# Designing a minibinder against toxin YoeB from Clostridia

Target sequence: MKLEYENPSVEKHFNDFNLMNRKIGKDLTRTTKKRHDQLKAAVNFSIYLSTGLGKPHPLYGNLKGCYWISITGNVRLVVEPDAENLDPASLKKCDSVIIKGVMDYHGQKHEWLIP

Starting binder: DDVEYEIYRFRDKDGNEYKIYIAIIDGKVILAVLVDKDGDVVAYITPDEDDDNIAKVVVPKDASKEVIRKLIKIYEENLAKYGEPPVKIVIIRQ

Folding the sequences together gives this model.
Amino acid sequence: MKLEYENPSVEKHFNDFNLMNRKIGKDLTRTTKKRHDQLKAAVNFSIYLSTGLGKPHPLYGNLKGCYWISITGNVRLVVEPDAENLDPASLKKCDSVIIKGVMDYHGQKHEWLIP
Amino acid sequence: DDVEYEIYRFRDKDGNEYKIYIAIIDGKVILAVLVDKDGDVVAYITPDEDDDNIAKVVVPKDASKEVIRKLIKIYEENLAKYGEPPVKIVIIRQ
């Protein structure tokens, strides 16, 4: 799929994995890059969800319309399919996804590691 | 953008139609997906998260041995085509 980025800061880190290594460390960067490549590899968002890679889960509230994708531990890649809605038919046509960032989730607390 | 696809079409002994696509990024096989005629995922192959020498083949419990063998063969041929070493295949029925 085509990958887009929420803002220039997110784009900068996903276009320079040495910069990402310096920000979040080597182990998180390795798995984040794998998720990024897996999203690129899937022809549409429905296919990505069907693989179950990273155990994608829909988000709600202020992140409604987004999915989180496991990186490791409590760290998540947050993405938004560029689709009219999250219905199966719309996601089969969805060939673009927006990378929102990398989030660390501790209990009730959320922290953006990227941007 | 930088994804290359190798696409294969075949029919099983019962006349069911399938498509296999192999996704390649930077000369590496990232994902193999088997879809039916409706575009629904039937099975997939991905490298193991922790061991680069292992590939996981995820299939339904009742998946045809014919279809599984075809998917694995095409995946292994594409590994060789792109200069990647052979891998241990682990089949996961779910």

Every structure and binding effect here is a computed prediction, not a measurement.

## Round 1: Tyr5Gln + Ala23Trp

Does this pair improve complementarity with the target? The binder's Tyr5 hydrogen-bonds to the backbone of target Lys40 and Ala41 and rests against Ala41 and Val43. Binder Ala23 also meets Ala41.

No, predicted binding worsens sharply, and the model cannot place the binder reliably. Tryptophan may crowd a spot that suits a methyl group, or the tyrosine ring may be missed. The starting design remains the parent, the base for further mutations.

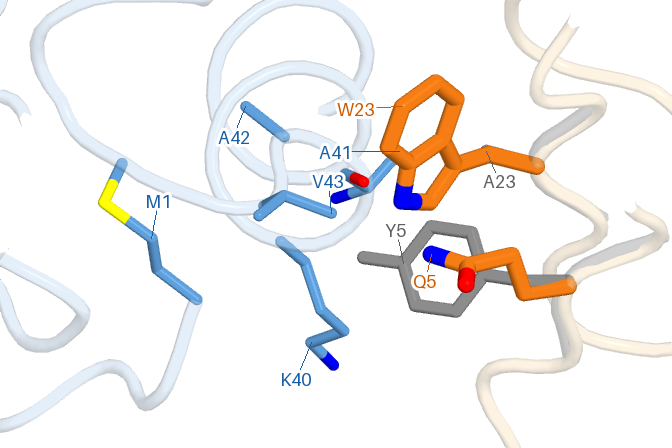
Tyr5Gln + Ala23Trp near target Lys40, Ala41 and Val43, with old side chains gray, new ones orange and target residues blue. Only one of the repeated predictions is pictured each time, with dashes for its possible hydrogen bonds; a bond that most other predictions lack is treated as absent in the text.

## Round 2: Tyr5Glu + Asp38Tyr

Do these mutations damage binding? Tyr5 lies across target Ala41 and Val43, while binder Asp38 only grazes target Lys92.

They do; predicted binding suffers. Glu5 loses the backbone hydrogen bonds and just brushes Val43, and Tyr38 stays marginal. A carboxylate probably replaces the ring poorly on this nonpolar patch, though neither mutation is tested alone.

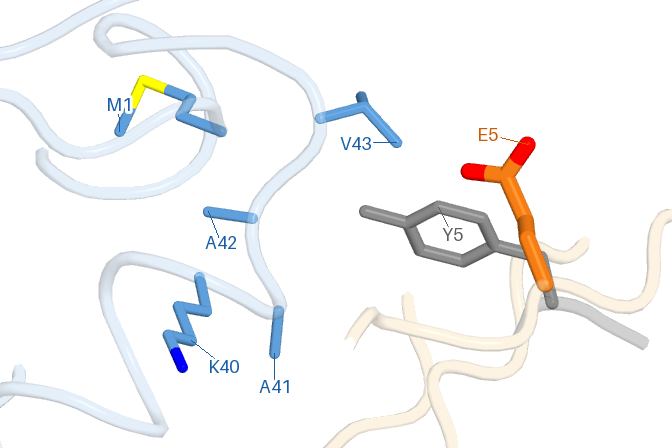
Tyr5Glu near target Lys40, Ala41 and Val43.

## Round 3: Tyr44Trp + Thr46Ser

Is this pair a help, a hindrance or neither? Tyr44 leans on target Thr51 and hydrogen-bonds to its backbone, and Thr46 touches target Leu53.

A help, the model predicts, so this becomes the parent. Trp44 gives up the hydrogen bond but covers both Thr51 and Leu53, which Ser46 now only skims. Binder Glu49 gains a hydrogen bond to target Gln38. The broad indole may take over nonpolar contact from threonine, but the credit belongs to the pair.

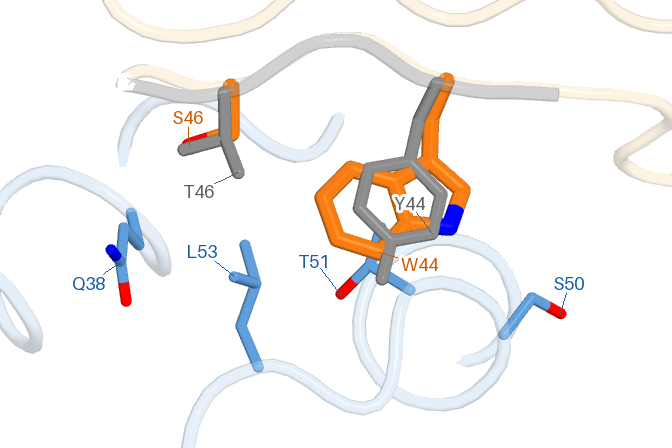
Tyr44Trp + Thr46Ser near target Gln38, Thr51 and Leu53.

## Round 4: Ile25His

Does histidine improve the fit? Ile25 sits against target Asp37 and Lys40.

No, predicted binding falls steeply. His25 hardly reaches Asp37, and binder Asp1 replaces Asp2 in a salt bridge with Lys40. Although these target residues are charged, their carbon stems probably favor a nonpolar neighbor.

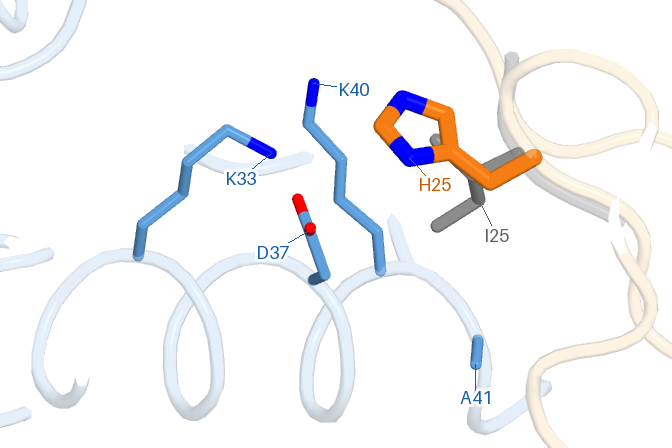
Ile25His beside target Asp37 and Lys40.

## Round 5: Trp44His

Does this swap hurt binding? Trp44 spans target Thr51 and Leu53.

It does; modelled binding weakens. His44 touches Thr51 and restores the backbone hydrogen bond, but loses Leu53. That bond apparently cannot compensate for a smaller, more polar ring.

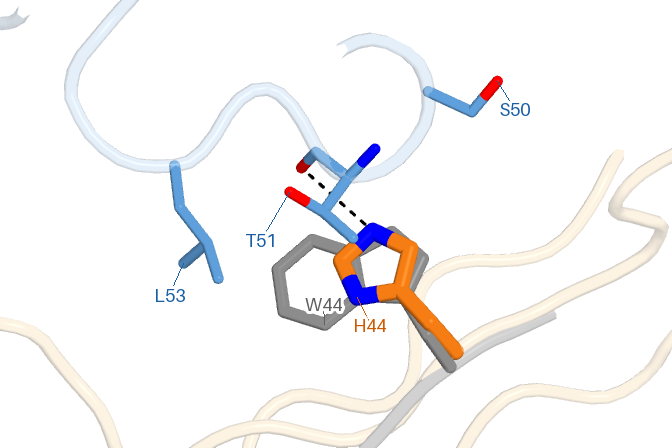
Trp44His beside target Thr51 and Leu53.

## Round 6: Ile25Val + Glu49Asp

What is the verdict on shortening both side chains? Ile25 contacts target Asp37 and Lys40. Glu49 forms a salt bridge with target Arg35, a hydrogen bond with Gln38 and a backbone hydrogen bond with Lys34.

Neither help nor hindrance: predicted binding is about the same, and the parent stays. Val25 keeps its partners and adds target Ala41. Asp49 retains the Arg35 and Lys34 links, trading Gln38 for a backbone hydrogen bond with target Arg30. Preserving branching and charge may be enough.

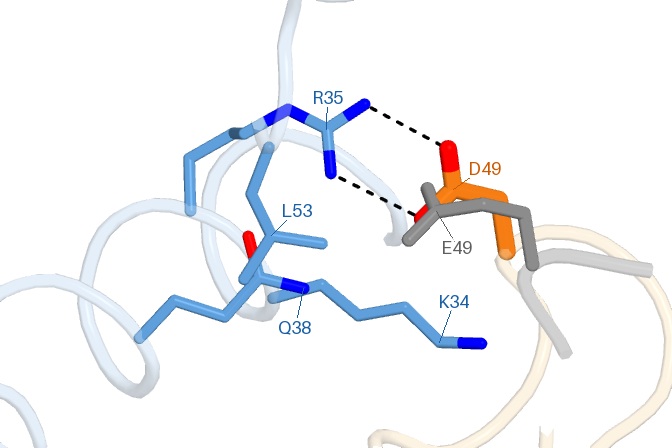
Glu49Asp near target Lys34, Arg35 and Gln38.

## Round 7: Ile25Met

Does methionine complement the target better? Ile25 lies on a binder strand, facing target Asp37 and Lys40.

No, expected binding is far worse. Met25 touches the same residues, though binder Ile30 loses Asp37. Being nonpolar seems insufficient here, perhaps because a flexible chain holds the local shape less firmly.

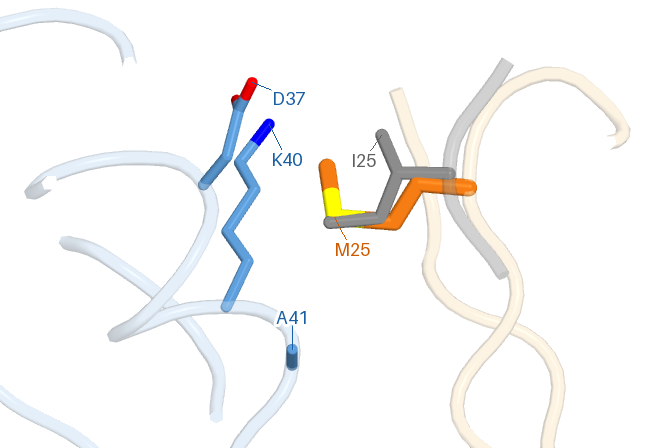
Ile25Met near target Asp37, Lys40 and Ala41.

## Round 8: Ile25Leu

Does moving the branch damage binding? Ile25 meets target Asp37 and Lys40 with a side chain that forks at its first carbon.

It does; the prediction worsens. Leu25 has the same partners, so contacts do not explain the loss. Isoleucine and valine both branch next to the backbone, which suits strands and may be what this position needs.

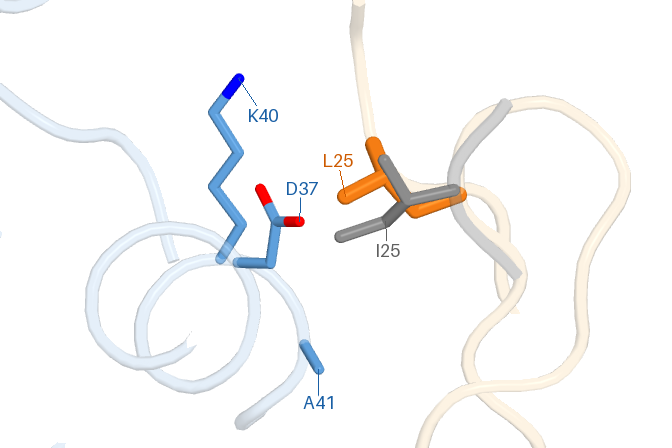
Ile25Leu near target Asp37, Lys40 and Ala41.

## Round 9: Leu31Trp

Does a bigger side chain help, hinder or do neither? Leu31 rests on target Ala41.

It hinders predicted binding. Trp31 reaches target Gln38, Ala41, Ala42, Thr51 and Leu53, while Glu49 loses its hydrogen bond to Gln38. Wider contact need not mean a better fit, and the ring may crowd its neighbors.

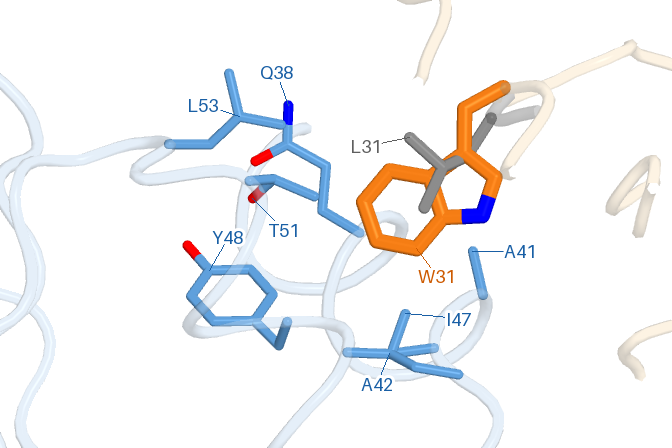
Leu31Trp among target Gln38, Ala41, Ala42, Thr51 and Leu53.

## Round 10: Val33Ile

Does an extra carbon improve the interface? Val33 nestles against target Ile47.

No, computed binding drops sharply. Ile33 still meets Ile47, and the hydrogen bond from Glu49 to target Gln38 disappears. Space may be tight, but the contacts hardly explain so large a loss.

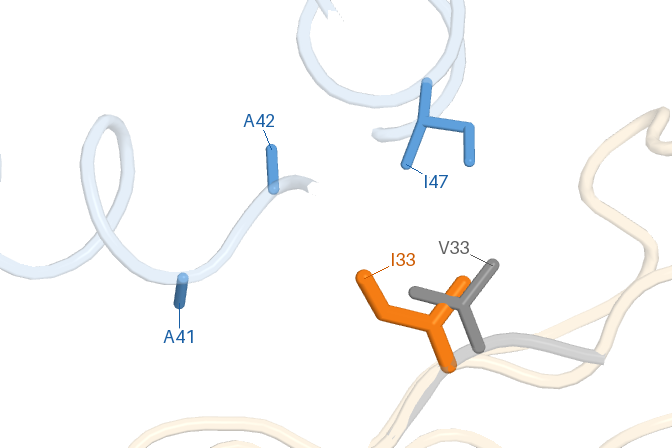
Val33Ile beside target Ile47.

## Round 11: Tyr5Trp + Glu49Gln

Does this pair harm binding? Tyr5 touches target Val43 and bonds to the backbone of Lys40 and Ala41. Glu49 engages target Lys34, Arg35 and Gln38.

It does; predicted binding declines and the binder shifts. Trp5 only skims Ala41 and Val43, while Gln49 leaves its partners for target Gly52. Losing the tyrosine hydroxyl and the negative charge plausibly loosens both anchors.

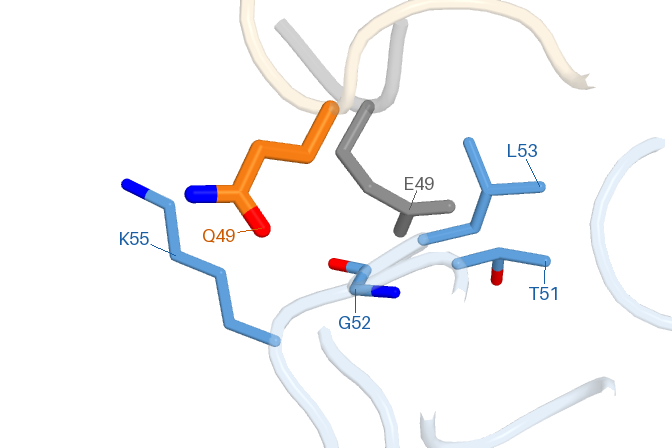
Glu49Gln near target Gly52 and Leu53, with the old binder overlaid on the new pose.

## Round 12: Tyr21Phe

Is removing this hydroxyl a help, a hindrance or neither? Tyr21 lies against target Val43.

Neither, really: modelled binding holds, and the parent stays. Phe21 keeps the contact, suggesting that the ring does the work.

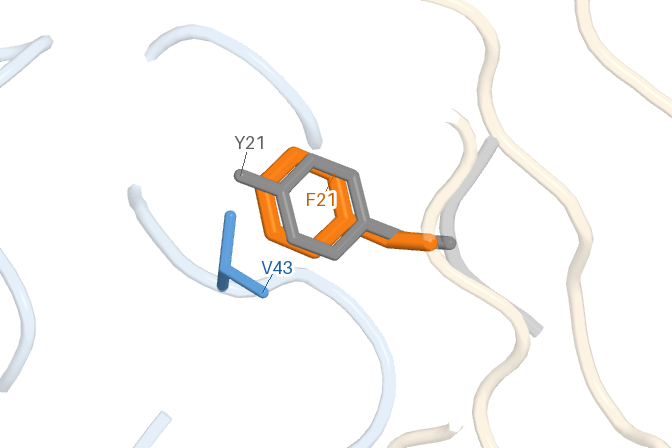
Tyr21Phe beside target Val43.

## Round 13: Leu31Gln + Glu49Arg

Do these mutations improve complementarity? Leu31 covers target Ala41, and Glu49 pairs with target Arg35.

No, predicted binding is far worse, with no dependable docking arrangement. Arg49 would face a like charge and Gln31 would bring a polar group to a nonpolar patch. Either could be responsible.

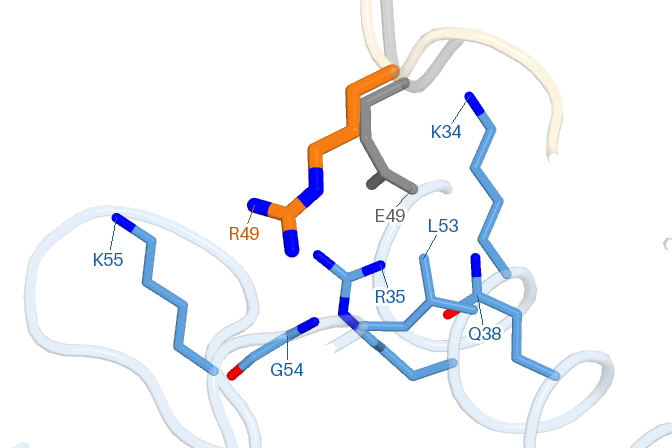
Glu49Arg near target Lys34, Arg35 and Gln38, with the variant overlaid on the parent's pose.

## Round 14: Ala23Gly

Does removing a methyl group damage binding? Ala23 presses against target Ala41.

It doesn't; predicted binding improves, and this becomes the parent. Gly23 itself scarcely meets Ala41, but Tyr21 gains target Ile47, Ile30 moves from target Asp37 to Gln38, and Tyr5 trades its backbone hydrogen bond with target Ala41 for one with Met1. The extra room may let the binder's sheet settle more comfortably.

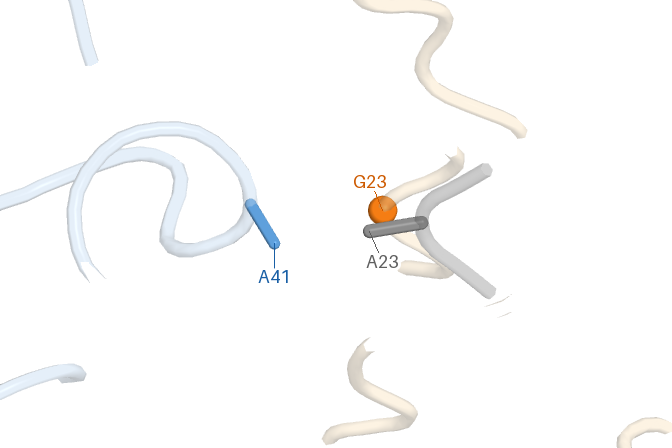
Ala23Gly opposite target Ala41.

## Round 15: Val33Phe + Trp44Tyr

What is the verdict on this pair? Val33 contacts target Ile47, and Trp44 covers target Thr51 and Leu53.

A large hindrance, by prediction. Phe33 meets target Val43 instead of Ile47. Tyr44 loses Leu53, touching target Ser50 and Thr51 and bonding to Ser50's backbone. Tyr5 loses its backbone hydrogen bonds. Crowding at position 33 would echo round 10, though the effects are not separated.

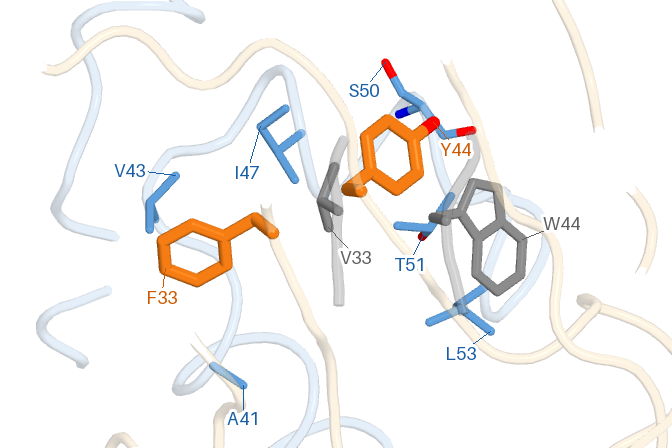
Val33Phe + Trp44Tyr near target Val43, Ile47, Ser50, Thr51 and Leu53.

## Round 16: Trp44Phe + Lys56His

Does this combination improve the fit? Trp44 rests on target Thr51 and Leu53, while Lys56 has no lasting target contact.

No, expected binding is essentially unchanged, and the parent stays. Phe44 keeps only Thr51, and His56 also lacks a steady partner. A large hydrophobic ring may matter more than reaching Leu53.

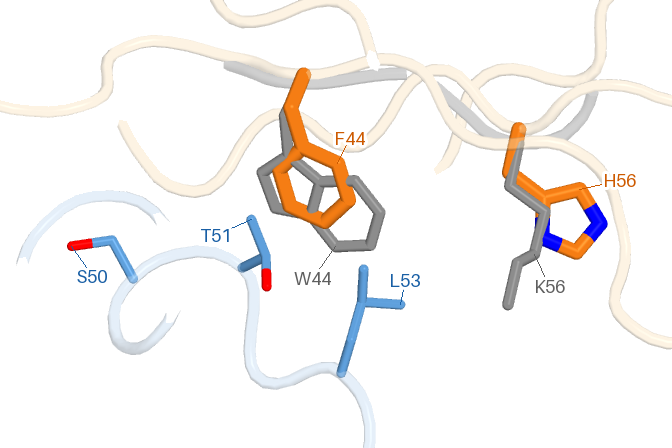
Trp44Phe + Lys56His, with target Ser50, Thr51 and Leu53.

## Round 17: Gly23Glu + Glu49Arg

Do these mutations hurt binding? Gly23 lightly touches target Ala41, and Glu49 forms a salt bridge with target Arg35.

They do; predicted binding suffers badly, and no reliable complex emerges. Glutamate probably forces bulk and charge into a tight spot, while arginine would repel Arg35. Neither is isolated here.

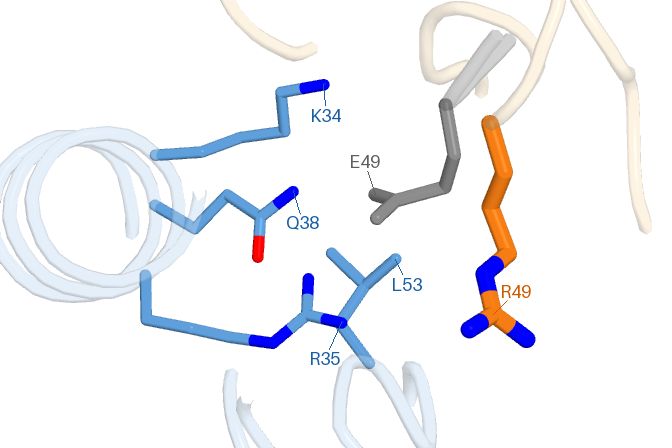
Glu49Arg near target Lys34, Arg35 and Gln38, with the variant superimposed on the parent's pose.

## Round 18: Val35Glu

Is this a help, a hindrance or neither? Binder Val35 sits against target Ile47.

A severe hindrance to modelled binding. Glu35 only grazes Ile47, Leu31 loses target Thr51, and binder Asp38 loses its hydrogen bond with target Lys92. A charge likely sits poorly against this hydrophobic side chain.

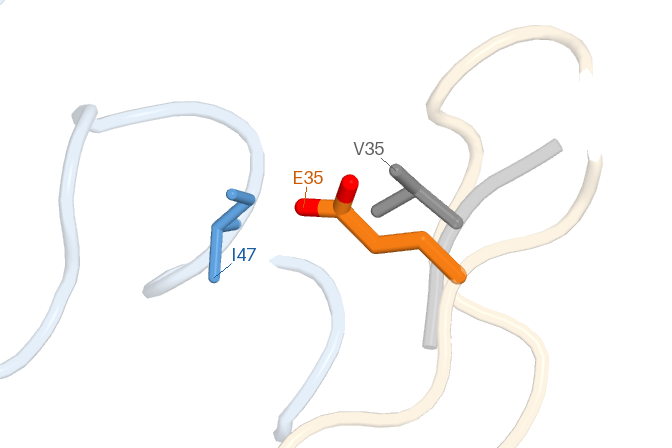
Val35Glu beside target Ile47.

## Round 19: Asp38Gln

Does glutamine improve complementarity? Binder Asp38, in a loop, makes a backbone hydrogen bond with target Lys92.

No, predicted binding is about the same, and the parent stays. The new glutamine keeps that bond, which probably depends little on side-chain charge.

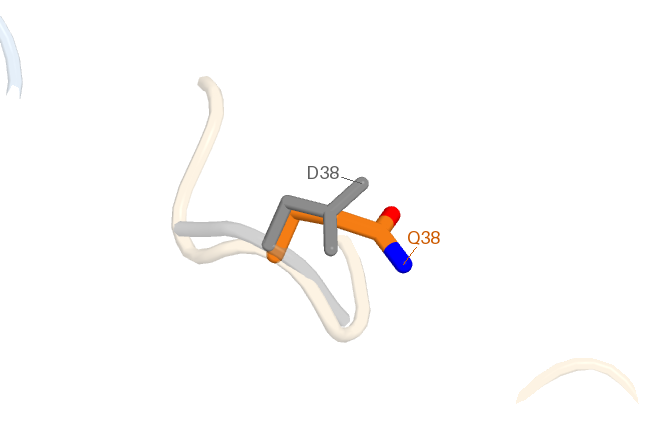
Asp38Gln, with no target residue close enough to be drawn.

## What the target wants

The best design carries Ala23Gly + Tyr44Trp + Thr46Ser and is predicted to bind far better than the start, with a confidently modelled interface.

Final binder: DDVEYEIYRFRDKDGNEYKIYIGIIDGKVILAVLVDKDGDVVAWISPDEDDDNIAKVVVPKDASKEVIRKLIKIYEENLAKYGEPPVKIVIIRQ

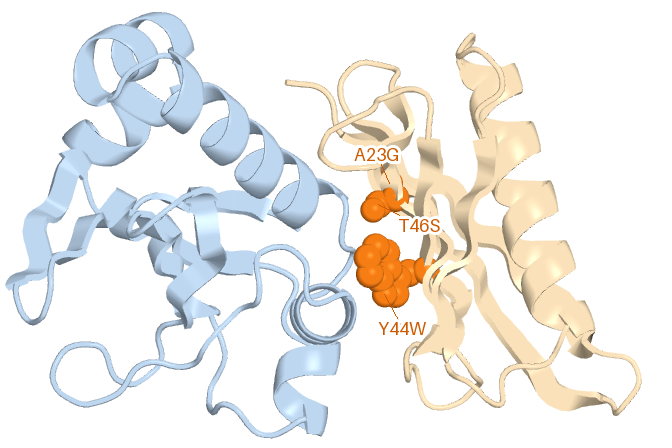
The final complex, with the target pale blue, the binder pale orange and side chains that differ from the start as orange spheres.

The predictions favor a closely fitted nonpolar face over target Ala41, Val43 and Ile47. On the binder, that means glycine at 23, leucine at 31, valine at 33 and 35, and an aromatic ring at 21. Position 25 prefers isoleucine or perhaps valine against target Asp37 and Lys40, and position 44 prefers tryptophan or perhaps phenylalanine over target Thr51.

Polar anchors surround this face. The models favor keeping Tyr5 for its hydrogen bonds to the target backbone and an acid at 49 for target Arg35, although both are only ever changed in pairs. Binder Asp1 and Asp40 add salt bridges to target Lys40 and Lys92, respectively.

The predictions argue against extra bulk at binder positions 23, 31 and 33, charge at 35, histidine at 25 or 44, leucine or methionine at 25, and probably a positive charge at 49.